# Shaping a Minibinder Interface on a Streptomyces HNH Endonuclease

This site poses a mixed chemical problem. One part of the target is a loop with a nonpolar, aromatic surface and exposed backbone. Beside it lie a few acidic residues, and beyond them a helix crowded with positive charge. A binder must bury greasy side chains against the loop while placing each charge next to its opposite.

The target is an HNH endonuclease from Streptomyces, a member of a family of enzymes that cut nucleic acids. The binder is a helical minibinder of 91 residues. Every structure and every outcome here comes from a prediction model; nothing has been measured at the bench.

Target sequence: MSSGTMRSLKKRVTARDNDTCYVCGRERQEDETFDLEHITPISQGGSARDLDNLGLICAEDHLIKSKAEAAQANRSRARRSRRPEG

Starting design: SREERERLLRRIRELAKKLRSADPDEIEETYRQFRAAVEELVPVSPEGSAKARWARRFFRRQDDLPAWLLMLVEDLREEEEEAAERRRRRQ

Predicted complex (target, then binder):
Amino acid sequence: MSSGTMRSLKKRVTARDNDTCYVCGRERQEDETFDLEHITPISQGGSARDLDNLGLICAEDHLIKSKAEAAQANRSRARRSRRPEG
Amino acid sequence: SREERERLLRRIRELAKKLRSADPDEIEETYRQFRAAVEELVPVSPEGSAKARWARRFFRRQDDLPAWLLMLVEDLREEEEEAAERRRRRQ
């Protein structure tokens, strides 16, 4: 997905959500940045462009969500390596 | 009332902070309390307010316990179990 498309989607979601984090509901302050985030990751079947699968996320919640998603990716890789094969 | 709404908003903020502490034994219950507080916010908020819109979208987009939160709980419990096993081996 191009960076121009992502900027356009972010502007639309920012307006739709009134600059509010979709996880905790707090509004963005001037000195911080919220990110555009896929609510269901694309790697897990989430739509890349559906606005209903997009939200703004604050830095605190983004760190937690990203940690969980990275751990899931590592577990999936380890399971493939350890899968018994007859 | 406005006072009820303000109390709920403070409670929601505190529950969000507690979720971020990443305590695997409390995350499920804290999230249920957070979800319940968000549900209570809807009827006490002005129609069309940003918080009411957020709350309504929250219920459309997230189940009782979202998958990424469950993955976090599982990861933290595995880390605790691994650490406990290392302690037993060193004793």
């Amino acid at each position: 997905m191009s960076s121009g498309t992502m900027r356009s989607l972010k502007k639309r979601v920012t307006a739709r959500d009134n600059d509010t984090c979709y996880v905790c509901g707090r509004e963005r302050q001037e000195d911080e940045t919220f990110d555009l985030e896929h609510i269901t990751p694309i790697s897990q079947g989430g739509s890349a462009r559906d606005l209903d699968n997009l939200g703004l996320i604050c830095a605190e919640d983004h760190l937690i969500k990203s940690k969980a998603e990275a751990a899931q990716a590592n577990r999936s890789r380890a399971r493939r390596s350890r899968r018994p094969e007859g | 009332s406005r006072e009820e709404r303000e109390r709920l908003l403070r409670r929601i903020r505190e529950l969000a902070k507690k979720l971020r502490s990443a305590d695997p034994d409390e995350i499920e219950e804290t999230y249920r309390q957070f979800r319940a507080a968000v549900e209570e916010l809807v009827p006490v908020s002005p129609e069309g307010s940003a918080k009411a819109r957020w709350a309504r979208r929250f219920f459309r987009r997230q189940d009782d316990l979202p998958a990424w939160l469950l993955m976090l709980v599982e990861d933290l419990r595995e880390e605790e179990e691994e650490a406990a096993e290392r302690r037993r081996r060193r004793q």

In the starting design, binder Trp54 covers the target's Thr20, Tyr22, Cys24 and Gly25, with Phe34 beside it on Cys24. Binder Arg20 pairs with the target's Asp61 and Arg57 with Asp17, while binder Asp75 and Glu78 both pair with the target's Arg75. This design is the first current lead.

## The loop at Gly25

The first variant is Lys51Arg, on helix 3 of the binder. It is expected to reduce affinity. In the current lead, the Lys51 side chain hydrogen-bonds to the backbone of the target's Gly25; with Arg51, the model finds no placement it can trust. Since arginine keeps the positive charge, its greater bulk is the likelier problem. Lys51 stays.

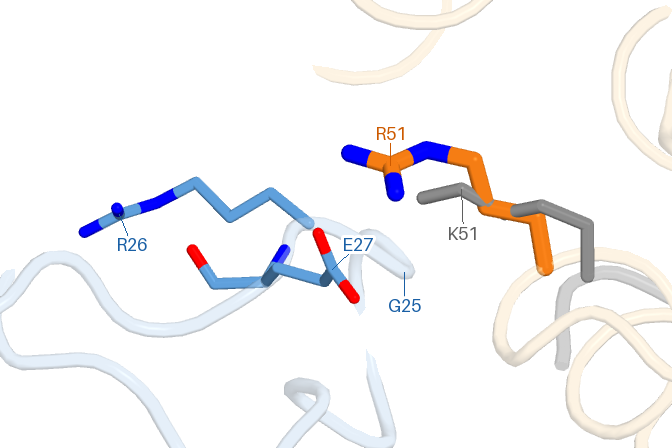
Close-up of Lys51Arg, with the old side chain in gray, the new one in orange and the target's Gly25, Arg26 and Glu27 in blue. Throughout, dashed lines are the polar contacts of just the one model drawn; the text counts only contacts that most of the models share.

Lys51Ser tests a small side chain at the same position. This replacement is predicted to be neutral. Ser51 makes no lasting contact, so the bond to Gly25 disappears, and binder Trp54 loses its packing on the target's Thr20. Binder Arg57, however, gains a salt bridge with the target's Asp52, which may offset the losses. The current lead is unchanged.

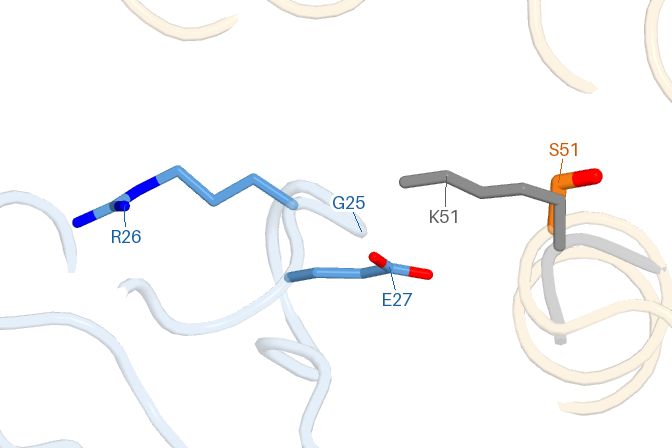
Close-up of Lys51Ser near the target's Gly25, Arg26 and Glu27.

## From Asn18 to the arginine-rich helix

Ala50Ile + Asp75Lys changes helix 3 and helix 4 together. The pair is predicted to be strongly deleterious, and the current lead stands. Ala50 packs on the target's Asn18, and Asp75 packs on the target's Ala71 and pairs with its Arg75. Neither new side chain has a reliable modelled position. Lys75 would set positive charge against positive charge, a plausible cause, but the two replacements are not separated here.

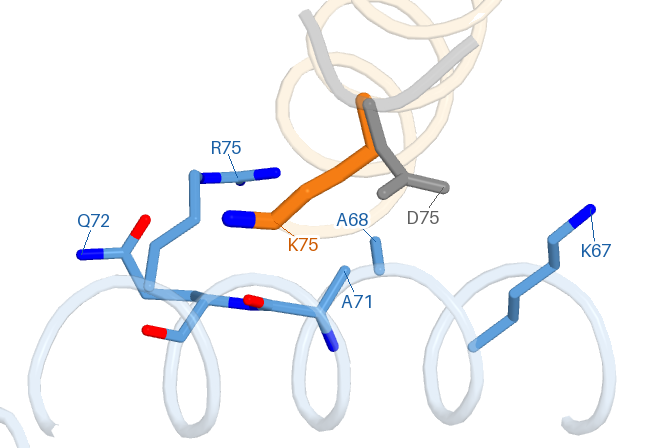
Close-up of Asp75Lys, laid onto the earlier design's pose, with the target's Lys67, Ala68, Ala71, Gln72 and Arg75.

Arg13His + Gln62Phe joins a helix 1 position to one in the loop after helix 3. Together they are expected to enhance affinity, and the variant becomes the current lead. Residue 13 has no lasting target contact before or after. Gln62 only grazes the target's Tyr22, whereas Phe62 packs against it. A nonpolar aromatic side chain probably suits Tyr22 better than a polar amide, although the histidine's share is untested.

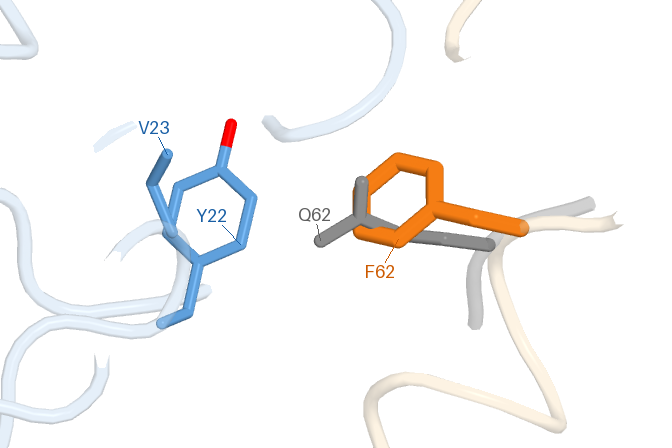
Close-up of Gln62Phe beside the target's Tyr22 and Val23.

Met71Asp is a single replacement on helix 4. It is predicted to be beneficial and is carried forward. Met71 packs on the target's Gln72, and its backbone hydrogen-bonds to the target's Arg75. Asp71 packs on the target's Ala71, Gln72 and Arg75 and forms a salt bridge with its Arg79. The likely gain is negative charge placed among the target's arginines.

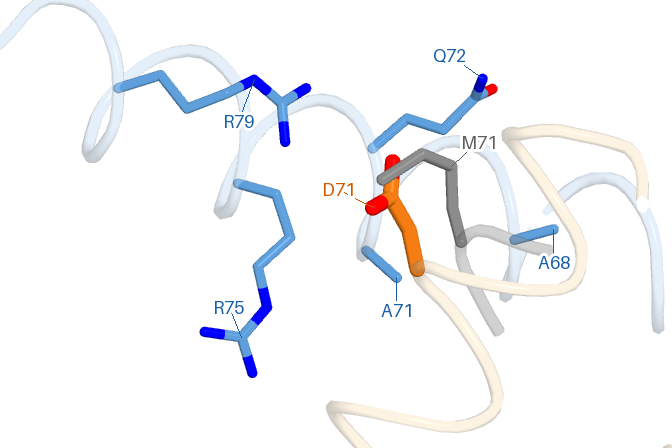
Close-up of Met71Asp among the target's Ala68, Ala71, Gln72, Arg75 and Arg79.

## The Cys24 patch and the Ile39 side

Phe34Tyr + Arg60Asp alters helix 2 and helix 3. This variant is predicted to be severely harmful, so the current lead remains. Phe34 lies lightly against the target's Val23 and Cys24, and Arg60 has no lasting contact; after the change, neither residue is placed with confidence. Tyrosine brings a polar hydroxyl to a nonpolar spot, which may hurt, but the charge reversal at residue 60 could also contribute.

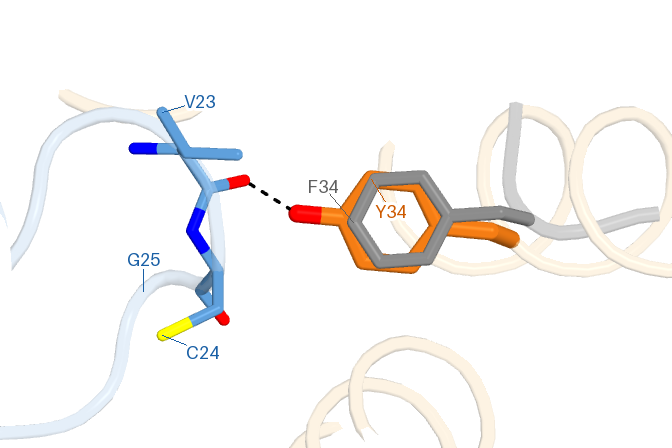
Close-up of Phe34Tyr near the target's Val23, Cys24 and Gly25.

Ser21Arg + Arg61Val pairs a helix 1 position with one on helix 3. The combination is expected to enhance affinity and becomes the current lead. Residue 21 makes no lasting contact in either form. Arg61 packs on the target's Ile39 but sits near the like charge of its Arg16. Val61 packs on both Tyr22 and Ile39, and binder Phe62 now also reaches the target's Val23. Swapping a repelled charge for a nonpolar side chain is a reasonable explanation, though Ser21Arg is not tested alone.

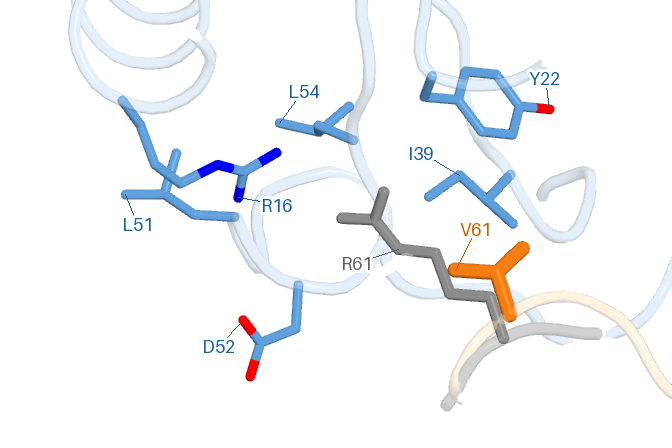
Close-up of Arg61Val with the target's Arg16, Tyr22, Ile39, Leu51, Asp52 and Leu54.

Leu8Val + Val61Arg trims a helix 1 side chain and restores arginine on helix 3. It is expected to reduce affinity, and the current lead holds. Residue 8 touches nothing steadily before or after. Arg61 keeps Ile39 but gives up the target's Tyr22 and returns to the neighborhood of Arg16, while binder Phe62 loses Val23. Charge repulsion again fits, with the small change at residue 8 not excluded.

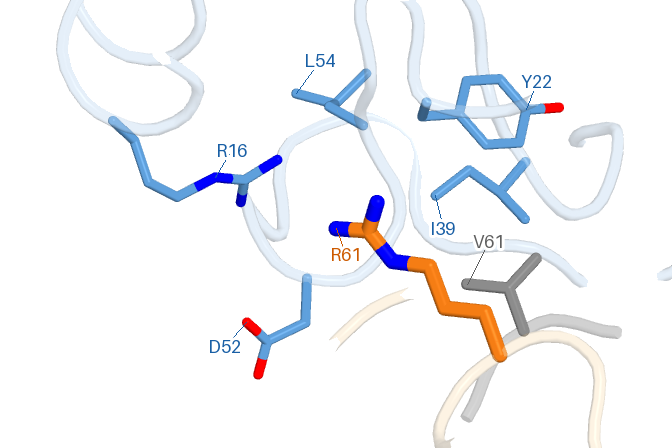
Close-up of Val61Arg with the target's Arg16, Tyr22, Ile39, Asp52 and Leu54.

## The Tyr22 loop and its Asn18 edge

Trp54Tyr is a lone replacement on helix 3. It is predicted to be strongly deleterious, leaving the current lead in place. Trp54 packs on the target's Thr20, Tyr22, Cys24 and Gly25, and its side chain hydrogen-bonds to the backbone of Cys21 and Tyr22. For Tyr54 the model offers no dependable position. Tyrosine is aromatic too, so the loss probably reflects its smaller size and different polar group.

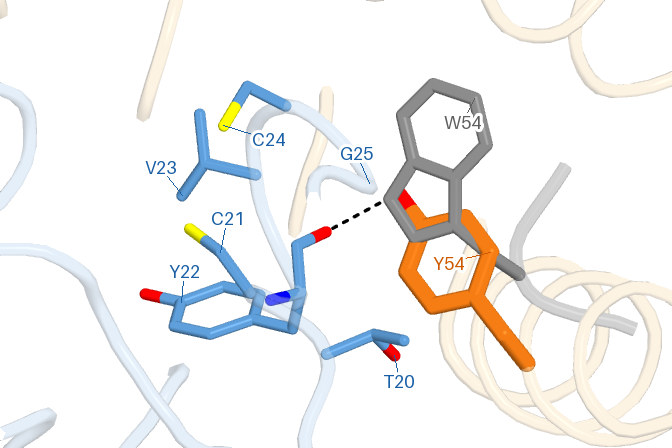
Close-up of Trp54Tyr with the target's Thr20, Cys21, Tyr22, Val23, Cys24 and Gly25.

Ala50Arg + Ala52Tyr places two larger side chains on helix 3. The pair is predicted to be harmless but no improvement, so the current lead is kept. Ala50 packs on the target's Asn18; Arg50 does too, and adds packing and a salt bridge with the target's Glu27. Residue 52 has no lasting contact in either form. The new salt bridge may simply be worth little overall.

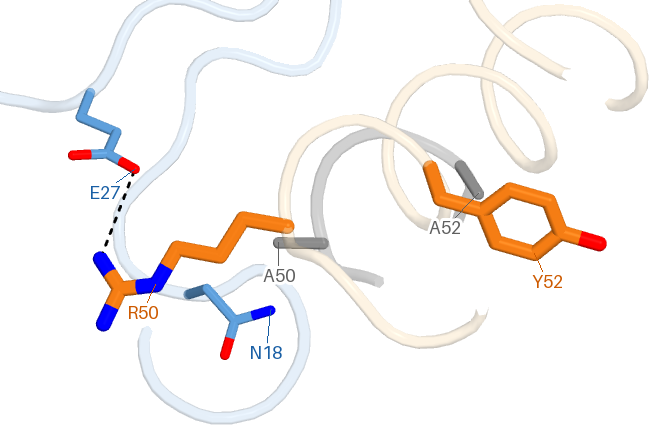
Close-up of Ala50Arg + Ala52Tyr near the target's Asn18 and Glu27.

Ala50Arg + Glu82Arg repeats the first replacement with a different partner, on helix 4. It too is predicted to be neutral, and the current lead does not change. Arg50 again packs on the target's Asn18 and Glu27 and pairs with Glu27, while residue 82 stays free of lasting contacts. An extra charge pair at this edge again brings no expected gain.

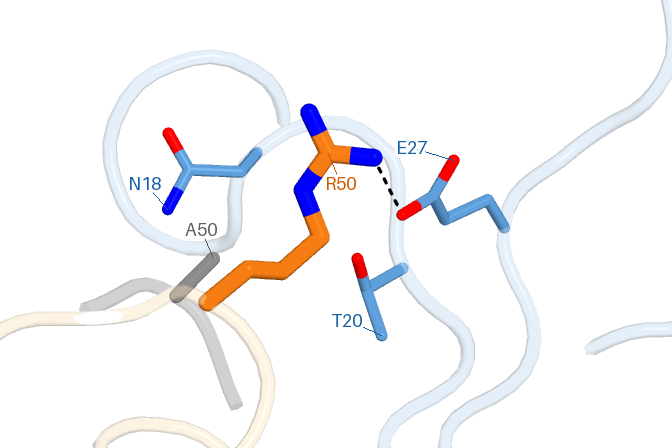
Close-up of Ala50Arg near the target's Asn18, Thr20 and Glu27.

## Ile39, Lys67 and Cys24

Val61Arg + Leu65Ile changes helix 3 and the loop that follows it. The pair is predicted to be severely harmful, and the current lead stays. Arg61 still packs on the target's Ile39 and gains a hydrogen bond to the backbone of Asp52, but it gives up Tyr22, and binder Phe62 again loses Val23. Residue 65 has no lasting contact before or after. The polar bond apparently does not repay the lost nonpolar packing, though Leu65Ile may share the blame.

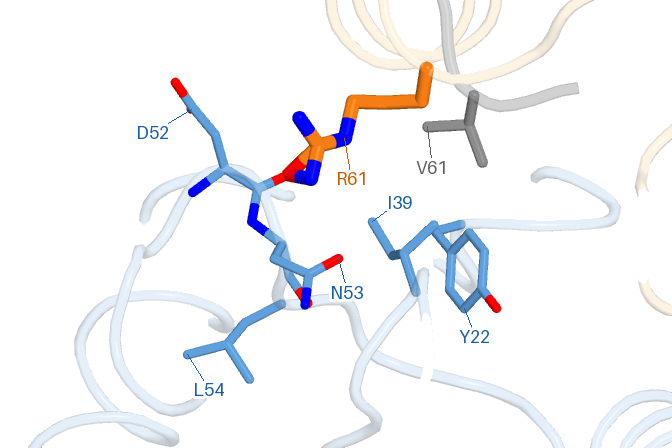
Close-up of Val61Arg with the target's Tyr22, Ile39, Asp52, Asn53 and Leu54.

Leu72Tyr stands alone on helix 4. It is expected to reduce affinity and is not adopted. Leu72 packs on the target's Lys67 and Ala68, and so does Tyr72, so the listed contacts do not explain the drop. Extra bulk and a hydroxyl at a packing position are possible causes.

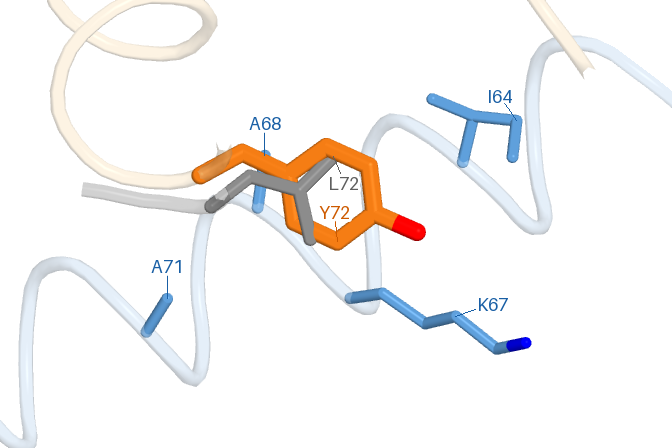
Close-up of Leu72Tyr with the target's Ile64, Lys67, Ala68 and Ala71.

Ile12Val + Arg77Ala trims side chains on helix 1 and helix 4. The variant is predicted to be strongly deleterious, and the current lead survives. Both Ile12 and Val12 only skim the target's Cys24, and residue 77 has no lasting contact in either form. Binder Val61 loses its packing on the target's Tyr22, yet these changes look too small to account for so large a drop. The cause stays open.

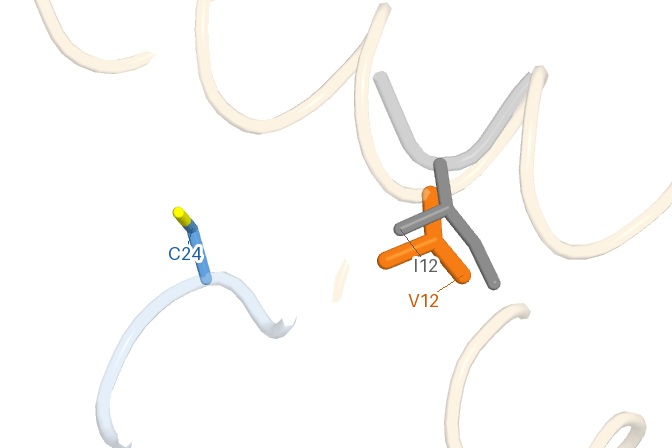
Close-up of Ile12Val near the target's Cys24.

## Asn18 and the charged rim

Ala50His tests helix 3 with no accompanying change. It is predicted to be neutral, so Ala50 remains. His50 packs on the target's Asn18 just as alanine does, while binder Arg20 loses its packing on the target's Ile64. This edge seems able to accept a larger side chain without rewarding it.

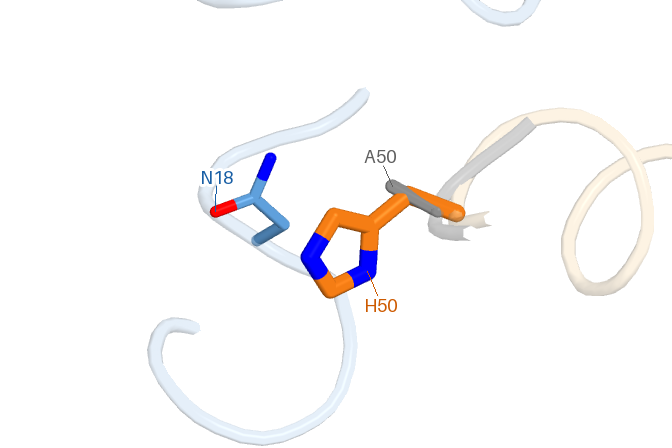
Close-up of Ala50His beside the target's Asn18.

Arg57Trp + Leu72Phe swaps in aromatic side chains on helix 3 and helix 4. Together they are predicted to be severely harmful, and the current lead is retained. In that lead, the Arg57 side chain hydrogen-bonds to the backbone of the target's Asp52 and Leu54, despite the nearby like charge of Arg16. Leu72 packs on Lys67 and Ala68. Neither replacement is confidently placed. Both add bulk, and Trp57 gives up a charged, hydrogen-bonding group, but the two effects cannot be divided.

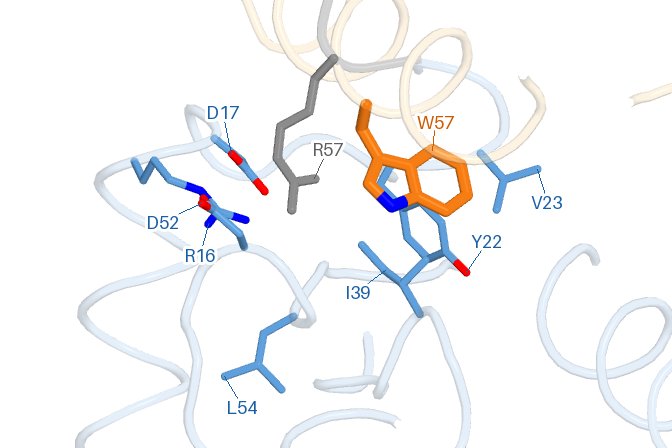
Close-up of Arg57Trp, laid onto the earlier design's pose, with the target's Arg16, Asp17, Tyr22, Val23, Ile39, Asp52 and Leu54.

Arg20Asn is a single replacement on helix 1. It is expected to reduce affinity, and Arg20 is kept. Arg20 packs on the target's Glu60 and Ile64 and forms a salt bridge with its Asp61, although Arg26 lies close by. Asn20 merely brushes those three residues, and binder Trp54 loses Thr20. The shorter, uncharged side chain cannot replace the salt bridge, a likely reason for the decline.

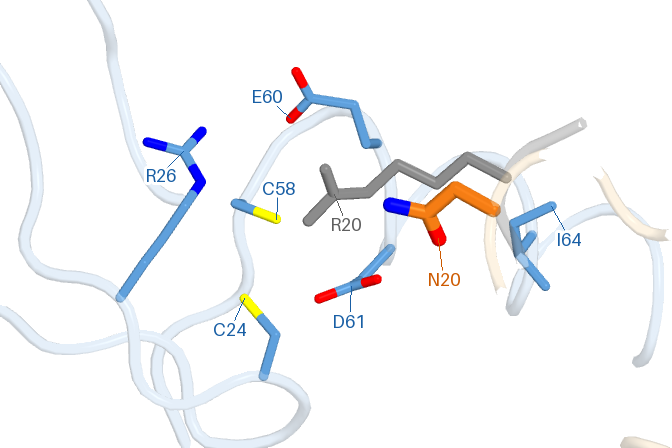
Close-up of Arg20Asn with the target's Cys24, Arg26, Cys58, Glu60, Asp61 and Ile64.

Phe34Leu + Phe58Thr removes an aromatic ring from helix 2 and another from helix 3. The pair is predicted to be strongly deleterious, and the current lead is untouched. Phe34 packs on the target's Cys24, and Phe58 lightly meets Tyr22 and Val23; neither new side chain settles into a trusted position. Loss of aromatic, nonpolar surface is a fair inference, without showing which position matters more.

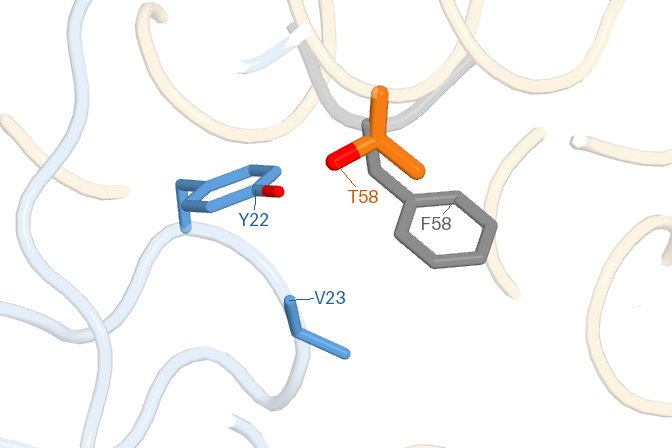
Close-up of Phe58Thr near the target's Tyr22 and Val23.

## The assembled interface

The overall best design is the lead carrying Arg13His, Gln62Phe, Met71Asp, Ser21Arg and Arg61Val. Its predicted improvement over the starting design is large, and its interface is modelled with confidence.

Final design: SREERERLLRRIHELAKKLRRADPDEIEETYRQFRAAVEELVPVSPEGSAKARWARRFFRVFDDLPAWLLDLVEDLREEEEEAAERRRRRQ

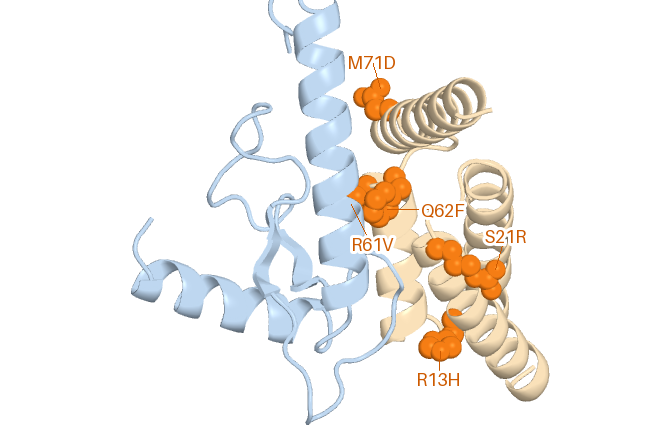
The whole final complex, with the target in pale blue, the binder in pale orange and the side chains that differ from the start as orange spheres.

## What this target wants from a binder

The predictions favor a large aromatic anchor on the target's Tyr22 loop. Tryptophan at binder position 54 is the clearest case, since even tyrosine fails there. Phenylalanine at 34 and 62 and valine at 61 appear to extend this nonpolar surface, though the evidence at all three comes from paired replacements. Arginine at 61 accompanies a predicted loss each time it returns.

Charge should match its surroundings. Arg20 suits the target's acidic Asp61, and Asp71 suits its arginine-rich helix. Asp75 and Glu78 make similar pairings, but Glu78 is never varied and Asp75 only in a pair. Arg57 is probably worth keeping for its backbone hydrogen bonds.

Leucine is favored over tyrosine at 72. Position 50 tolerates arginine or histidine without expected gain, and 51 accepts serine but not arginine. The things to avoid are positive charge facing the target's arginines, polar groups in nonpolar packing, and added bulk where the fit is already close.